# Reading mutations in a minibinder against a putative DNA methyltransferase

The target is a putative DNA methyltransferase, or possibly one domain of it, from an unclassified member of the Caudoviricetes, the tailed phages.

Target sequence: MGKRSDFIRRASDKYLTPFKAVAPIIPFVQHVKTFTEPCAGDGRLVRHFEHFGKRAKRFFDLTPDSLFVARGDALAETYEDVDAVFTNPPWSRPILHAMIVHFVENSKEAWLLFDADWAHTKQSKPFMKWCTDIVPIGRQIWIDETTMAGKDNAAWYRFTRESDGVTRFHEYAR

The binding site consists mostly of loops, along with part of a helix and a strand. Facing it is a helical minibinder of 63 residues.

Starting binder sequence: SAEEKLEALAKEFRAILAEDDIQSPENRAKMREILRKVEEILRKEPSDDARELIDYIRSHLAR

This is the structural model for those sequences.
Amino acid sequence: MGKRSDFIRRASDKYLTPFKAVAPIIPFVQHVKTFTEPCAGDGRLVRHFEHFGKRAKRFFDLTPDSLFVARGDALAETYEDVDAVFTNPPWSRPILHAMIVHFVENSKEAWLLFDADWAHTKQSKPFMKWCTDIVPIGRQIWIDETTMAGKDNAAWYRFTRESDGVTRFHEYAR
Amino acid sequence: SAEEKLEALAKEFRAILAEDDIQSPENRAKMREILRKVEEILRKEPSDDARELIDYIRSHLAR
């Protein structure tokens, strides 16, 4: 338990989001032209959304993995200047939950990519009132430079304060 | 250093990406100037970061 959380968290903190992870939500974000990625890592997710014609106004990370990603704190910024937040946030529950609240309060809508099991936990209950959509993407391969750690199923979660209290769980679109 | 220059050029490019009309003639001219500077850095020494920035700027200029 402790060894798994120590080792896997370090490997898992550097998620490589494959192109296949983005395609499933494109039908749901036709209205989004501009976005910010506040946990951008090496900027890979930004490039994937740009491939689908979305424009990144800002992209940054608390600990960037590329010279091209700015240093910044997602919890110190606001996001009403873009149509959406798209991000693969840290998965640790205290940080993840703080980010959900922050994005709900400071964005028009936020799409967060993280583990699919979260929605089945009791800990998710306070946040589900803002969750409008869950789009599964299956098992996600998490890579640092030399390691694969694709052990968890992942999903996109849409959060907005404009939620009507109904969460739609979508079929795996492939 | 080359790394510091590349970081400054990447910052300039990100500032363009934050504007409302990225593809204006003025902004396209800025992109080409940044590209020229990164290409000059790459000519002086190998740099994976410079090659990646060149590719990224070119992808925006191709639009």

On the target, the helix presents V46, R47 and E50, the strand presents F59, and the loops supply R55 and the stretch from S66 through L67, F68 and V69 to A70. All structures and binding outcomes here are computed predictions, and none is measured in an assay.

Every mutation is made in the binder. Each mutant is compared with its parent, the best design so far, beginning with the starting sequence.

## 1. H60R

Q: Binder H60, in helix 3, only grazes target E50. Does H60R confer improved recognition of the target?

A: No, predicted recognition worsens. The mutant cannot be placed on the target with confidence. Arginine might seem a natural partner for glutamate, and no contacts are available to explain the loss.

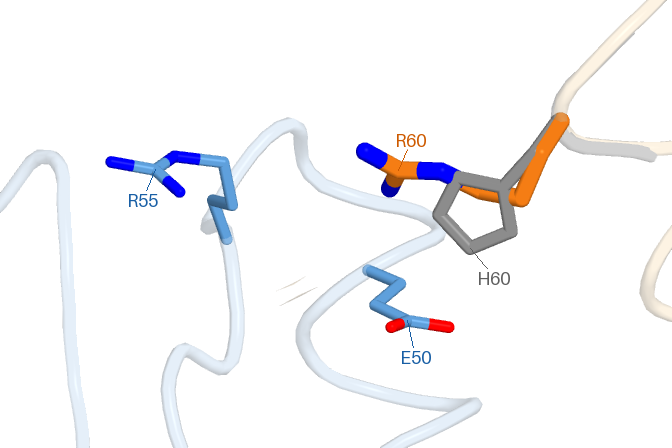
H60R laid onto the parent's pose, with the old side chain in gray, the new one in orange and target E50 and R55 in blue. These views use one predicted model apiece and draw its polar contacts as dashes; the text counts only contacts that most of the models share.

## 2. H60F

Q: The same histidine, at the edge of target E50, now becomes phenylalanine. Does binding survive H60F intact?

A: No, it is predicted to weaken, and the binding geometry is again uncertain. Since both arginine and phenylalanine fare worse, histidine's compact, polar ring may be what suits this position.

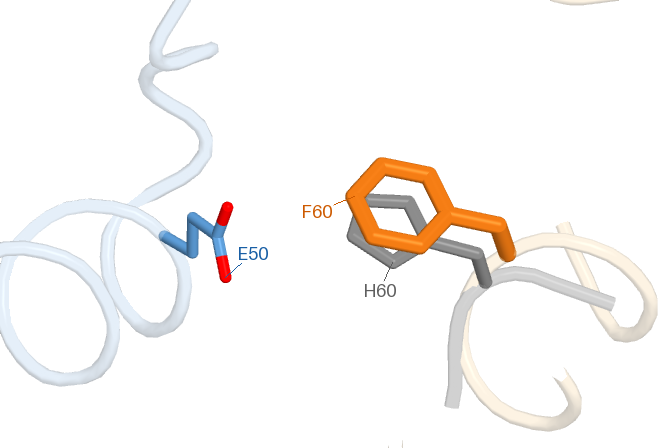
H60F shown with target E50.

## 3. E19L

Q: Binder E19, in a loop, hydrogen-bonds through its backbone to target R55. Relative to the parent, would E19L be expected to raise or lower binding?

A: Neither; it would likely leave binding about the same. Leucine keeps the backbone bond, which suggests that the glutamate's charge contributes little.

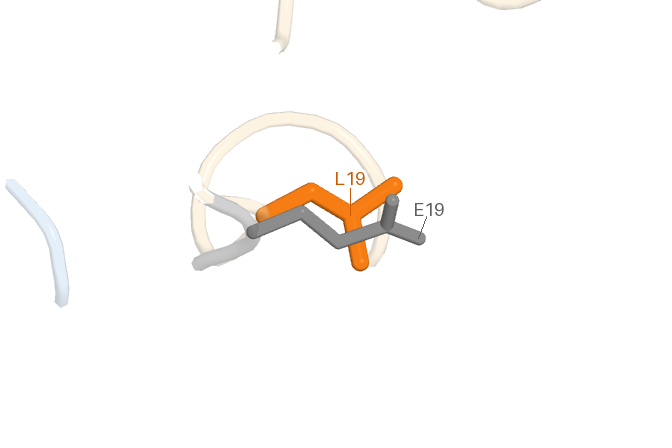
E19L, with no target residue close enough to draw.

## 4. R14Y

Q: Binder R14, in helix 1, lies against target F59, F68 and A70 and hydrogen-bonds to the F68 backbone. What happens to binding in the R14Y mutant?

A: It likely goes down sharply, and no reliable arrangement of the complex emerges. Arginine combines a flexible stalk with a tip that donates hydrogen bonds, and a rigid tyrosine probably cannot fill both roles here.

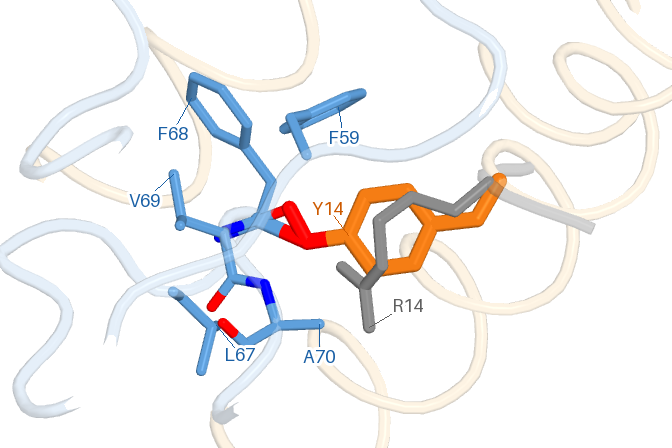
R14Y shown with target F59, L67, F68, V69 and A70.

## 5. L17Y

Q: Binder L17, in helix 1, rests on target F59 and makes a backbone hydrogen bond to target R55. Would you expect L17Y to destabilise the complex?

A: Yes, the complex is likely destabilised. The mutant's position on the target is uncertain, but a larger ring with a polar tip may fit poorly where leucine meets target F59.

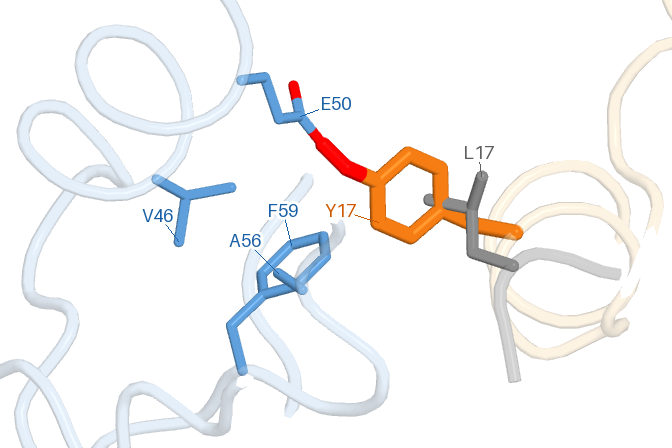
L17Y shown with target V46, E50, A56 and F59.

## 6. E7I

Q: Binder E7, in helix 1, leans against target L67. Does E7I confer improved recognition of the target?

A: No; predicted recognition is essentially unaffected. Isoleucine makes no lasting contact with the target, while binder D20 gains a salt bridge to target R55. These changes may offset each other, or both may be minor.

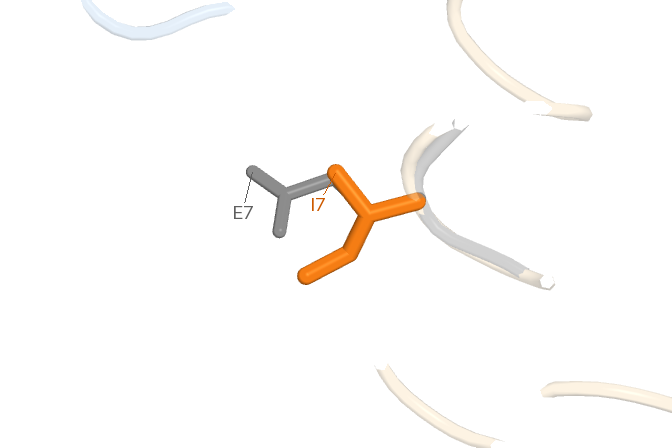
E7I with the parent laid onto the mutant's pose and no target residue near enough to draw.

## 7. I22K

Q: Binder I22, in a loop, sits against target R55. Does binding survive I22K intact?

A: No, it is predicted to weaken. There is no dependable model of this complex, but replacing a nonpolar side chain with lysine plausibly brings two positive charges together.

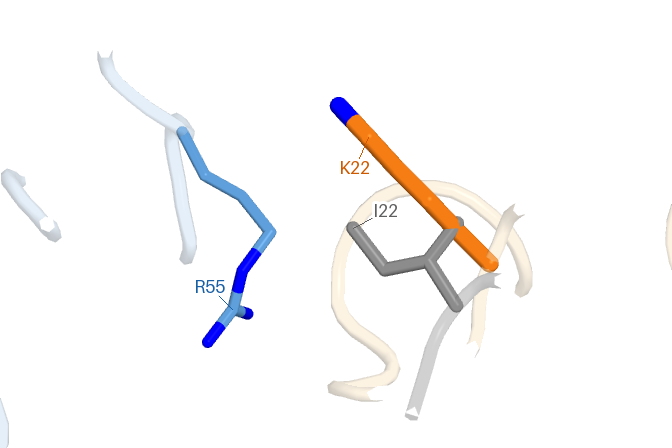
I22K shown with target R55.

## 8. E19V

Q: Binder E19 reaches target R55 through its backbone. Would the branched side chain of E19V be expected to raise or lower binding relative to the parent?

A: Neither; binding would likely stay level. The backbone bond persists, and binder D20 gains a salt bridge to target R55. As in E7I, that bridge brings no evident net benefit.

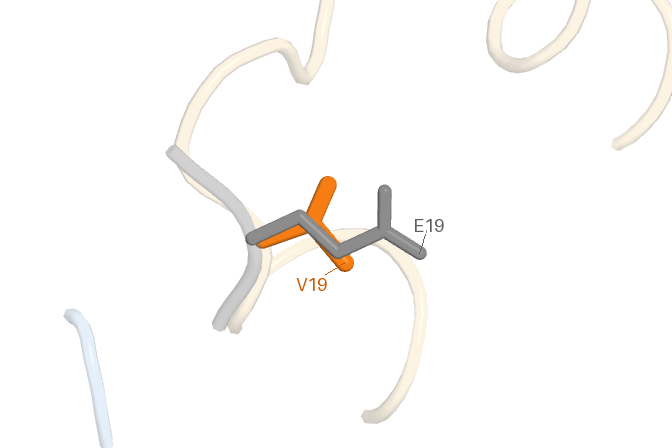
E19V, with no target residue within drawing range.

## 9. E3D

Q: Binder E3, early in helix 1, just brushes target L67. What happens to binding in the E3D mutant?

A: It likely stays put. Aspartate makes the same faint contact and carries the same negative charge, so the interface probably sees little difference.

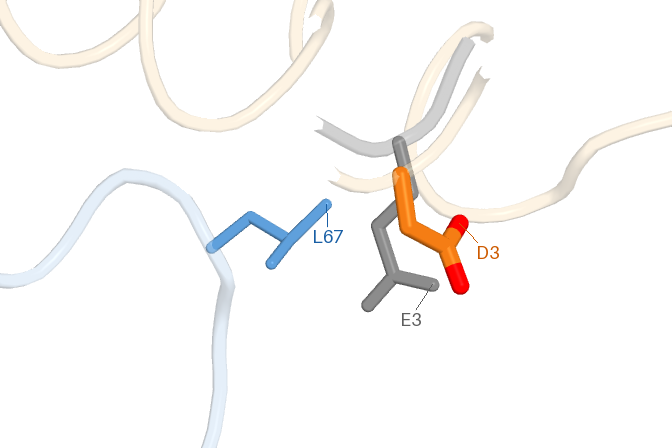
E3D shown with target L67.

## 10. E45S

Q: Binder E45 lies in a loop and has no consistent contact with the target. Would you expect E45S to destabilise the complex?

A: No, stability likely stays the same. Serine does not engage the target either, which presumably explains the tolerance. The starting design remains the parent.

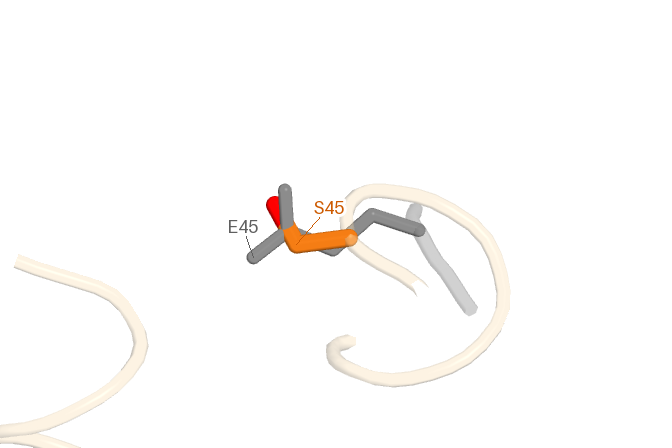
E45S, with no target residue close enough to show.

## 11. R14I

Q: Binder R14 contacts target F59, F68 and A70 and bonds to the F68 backbone. Does R14I, which offers these nonpolar residues a nonpolar partner, improve recognition?

A: No, predicted recognition worsens greatly, and the binder cannot be reliably positioned. Isoleucine is short and its side chain cannot hydrogen-bond. Together with R14Y, this suggests that arginine's reach and polar tip matter more than added hydrophobicity.

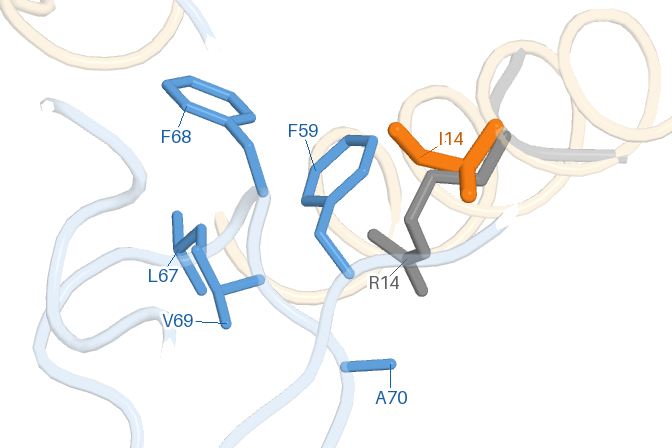
R14I laid onto the parent's pose, with target F59, L67, F68, V69 and A70.

## 12. E3R

Q: Binder E3, in glancing contact with target L67, now has its charge reversed. Does binding survive E3R intact?

A: Yes, and it is predicted to improve greatly. This mutant becomes the parent.

The arginine itself still only skims target L67, but contacts shift elsewhere. In helix 3, binder E52 gains a hydrogen bond to target S66, and binder D55 gains a salt bridge to target R47. In helix 1, binder A10 and R14 lose their packing against target F68, and binder L17 loses its backbone bond to target R55.

The local contact does not explain the gain. Since E3D is neutral, the change of charge may act indirectly, altering how the helices settle on the site.

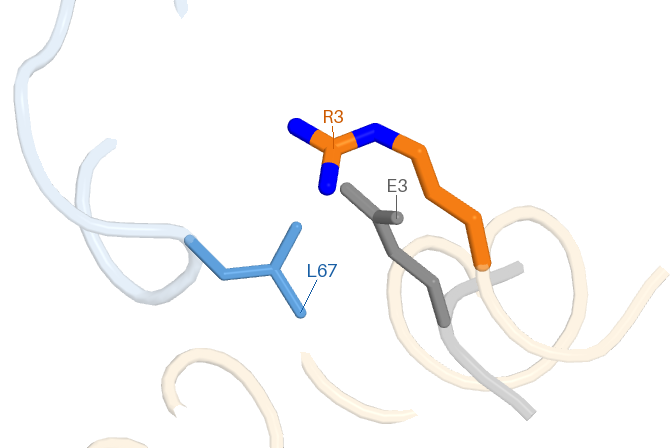
E3R shown with target L67.

## 13. I22P

Q: In the E3R parent, binder I22 still lies against target R55. Would I22P be expected to raise or lower binding?

A: Raise it, most likely. Proline keeps the contact with target R55, so the contacts alone do not explain the gain. Unlike lysine it adds no positive charge, and its ring may hold the loop in a suitable shape. E3R/I22P is carried forward as the parent.

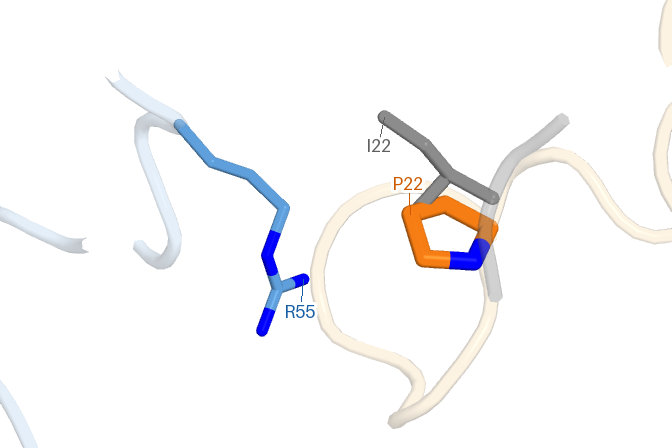
I22P shown with target R55.

## 14. R63E

Q: The binder's C-terminal R63 lies alongside target E50 and forms a salt bridge with it. What happens to binding in the R63E mutant?

A: It likely stays about the same, although the glutamate makes no stable target contact. A salt bridge at a chain end, probably mobile and exposed to water, may be worth little. The parent keeps R63.

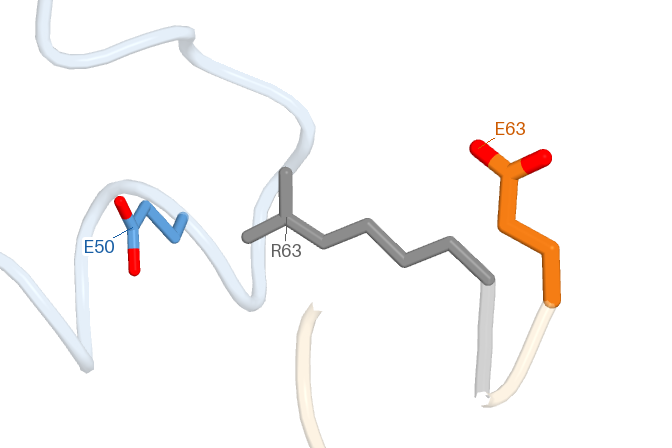
R63E shown with target E50.

## 15. E19D

Q: Binder E19 still makes its backbone hydrogen bond to target R55. Would you expect the shorter acid of E19D to destabilise the complex?

A: No, stability is likely unchanged, and the parent is retained. Aspartate preserves the bond, as leucine and valine do, so this position appears to work through its main chain.

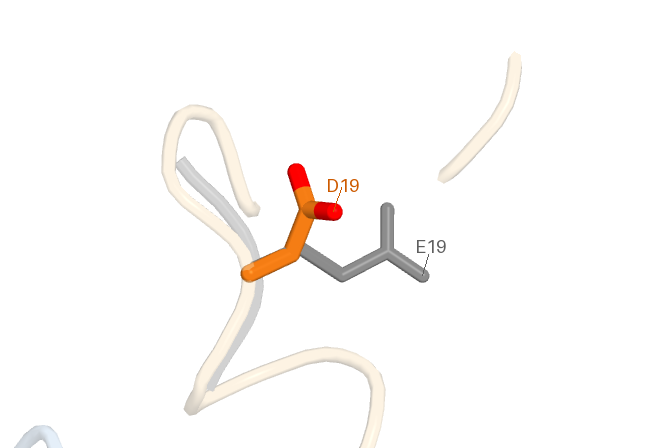
E19D, with no target residue near enough to appear.

## 16. Y56I

Q: Binder Y56, in helix 3, spans target R47, E50, F59 and F68 and hydrogen-bonds to E50. Does Y56I confer improved recognition of the target?

A: No, predicted recognition is far worse. Isoleucine reaches only target F68. Binder F13 gains contact with that residue while binder E52 loses it, and the salt bridge from binder D55 to target R47 disappears. Tyrosine probably suits this spot because its ring covers the aromatic patch while its hydroxyl reaches the target helix.

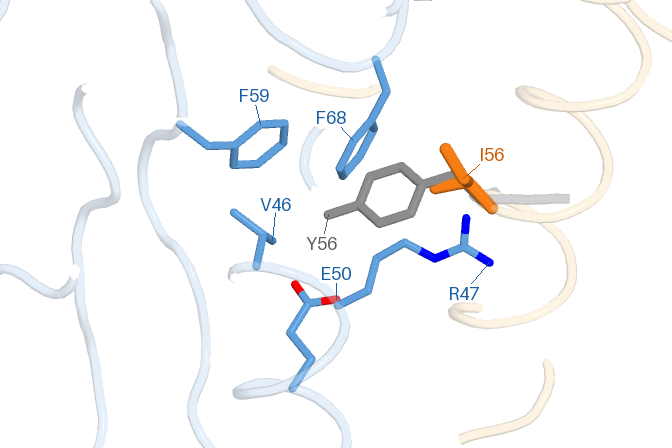
Y56I shown with target V46, R47, E50, F59 and F68.

## 17. E7Y

Q: Binder E7 rests against target L67 in the current parent. Does binding survive E7Y intact?

A: No, it is predicted to weaken severely. Tyrosine still meets target L67, and binder A10 and R14 regain their packing against target F68. However, the links from binder E52 to target S66 and from binder D55 to target R47 are lost.

This reverses much of the shift seen with E3R, perhaps because the bulky ring tilts the binder. The smaller isoleucine is tolerated here, though in the starting design, which lacks those links.

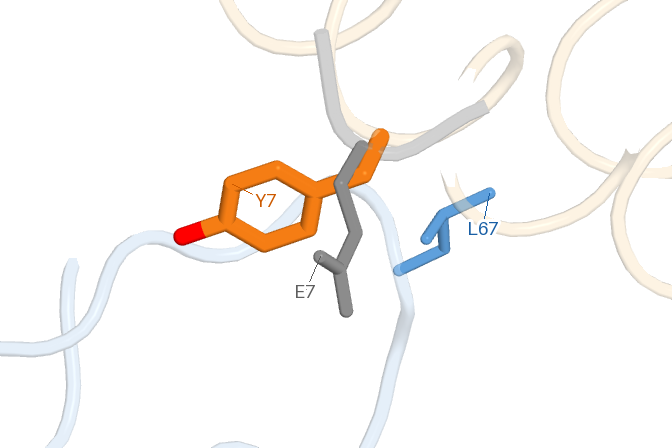
E7Y shown with target L67.

## 18. A10E

Q: Binder A10, in helix 1, now tucks against target L67. Relative to the parent, would A10E be expected to raise or lower binding?

A: Lower it, most likely, and by a large margin. No trustworthy placement emerges. A space that suits a methyl group probably cannot accept a longer, charged side chain beside the target's nonpolar loop residues.

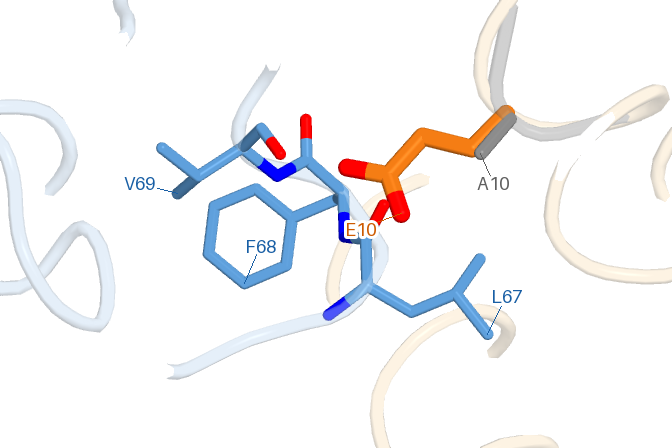
A10E laid onto the parent's pose, with target L67, F68 and V69.

## 19. R14I

Q: In the E3R/I22P parent, binder R14 contacts target F59 and A70 and hydrogen-bonds to the backbone of target L67 and F68. What happens to binding with R14I in this setting?

A: It likely falls steeply. Isoleucine lies against target F59 and F68, but arginine's hydrogen bonds are gone. Binder A10 gains contact with target F68, and binder A18 gains a backbone bond to target R55. Meanwhile, binder L17 leaves target F59, and binder R63 loses its salt bridge to target E50. Nonpolar contact alone seems unable to replace arginine's hold on the target loop.

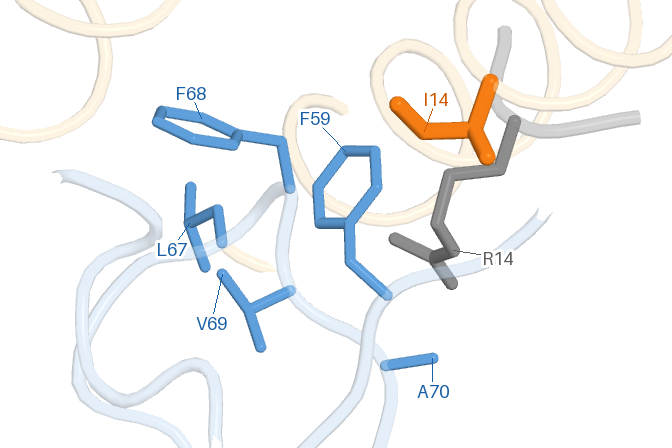
R14I shown with target F59, L67, F68, V69 and A70.

## The best design and what the target favors

The highest-ranked design is E3R/I22P, which is predicted to bind far better than the start and has a confidently modelled interface.

Final binder sequence: SAREKLEALAKEFRAILAEDDPQSPENRAKMREILRKVEEILRKEPSDDARELIDYIRSHLAR

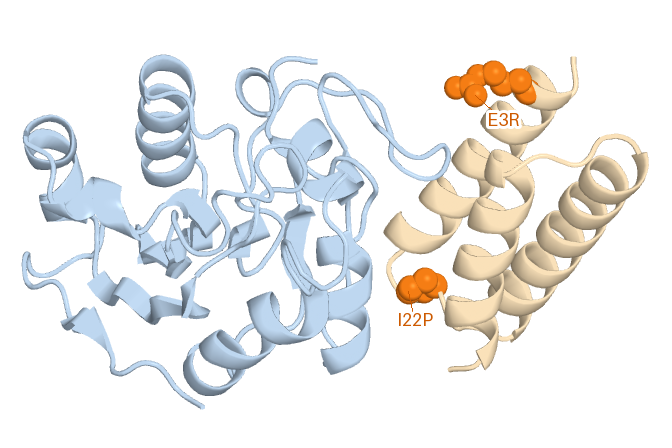
The whole final complex, with the target in pale blue, the binder in pale orange and the side chains changed by E3R/I22P as orange spheres.

The predictions favor an interface built around binder R14 and Y56, which both combine packing with hydrogen bonding. Arginine at 14 lies against target F59 and A70 while bonding to the backbone of target L67 and F68. Tyrosine at 56 covers target F59 and F68 while reaching target R47 and E50. Beside them, the preferred residues are a small alanine at 10, a leucine at 17 and a histidine at 60, which hydrogen-bonds to target E50 in the final design.

The better-ranked arrangement also pairs binder E52 with target S66 and binder D55 with target R47, although no mutant tests either binder residue directly. Arginine is favored at 3, apparently for an indirect effect, and proline at 22, against target R55. Binder positions 19, 45 and 63 tolerate the replacements tried.

The predictions argue against replacing binder R14 or Y56 with a short nonpolar side chain, and against tyrosine at 7, 14 or 17. They likewise disfavor glutamate at 10, lysine at 22, and arginine or phenylalanine at 60.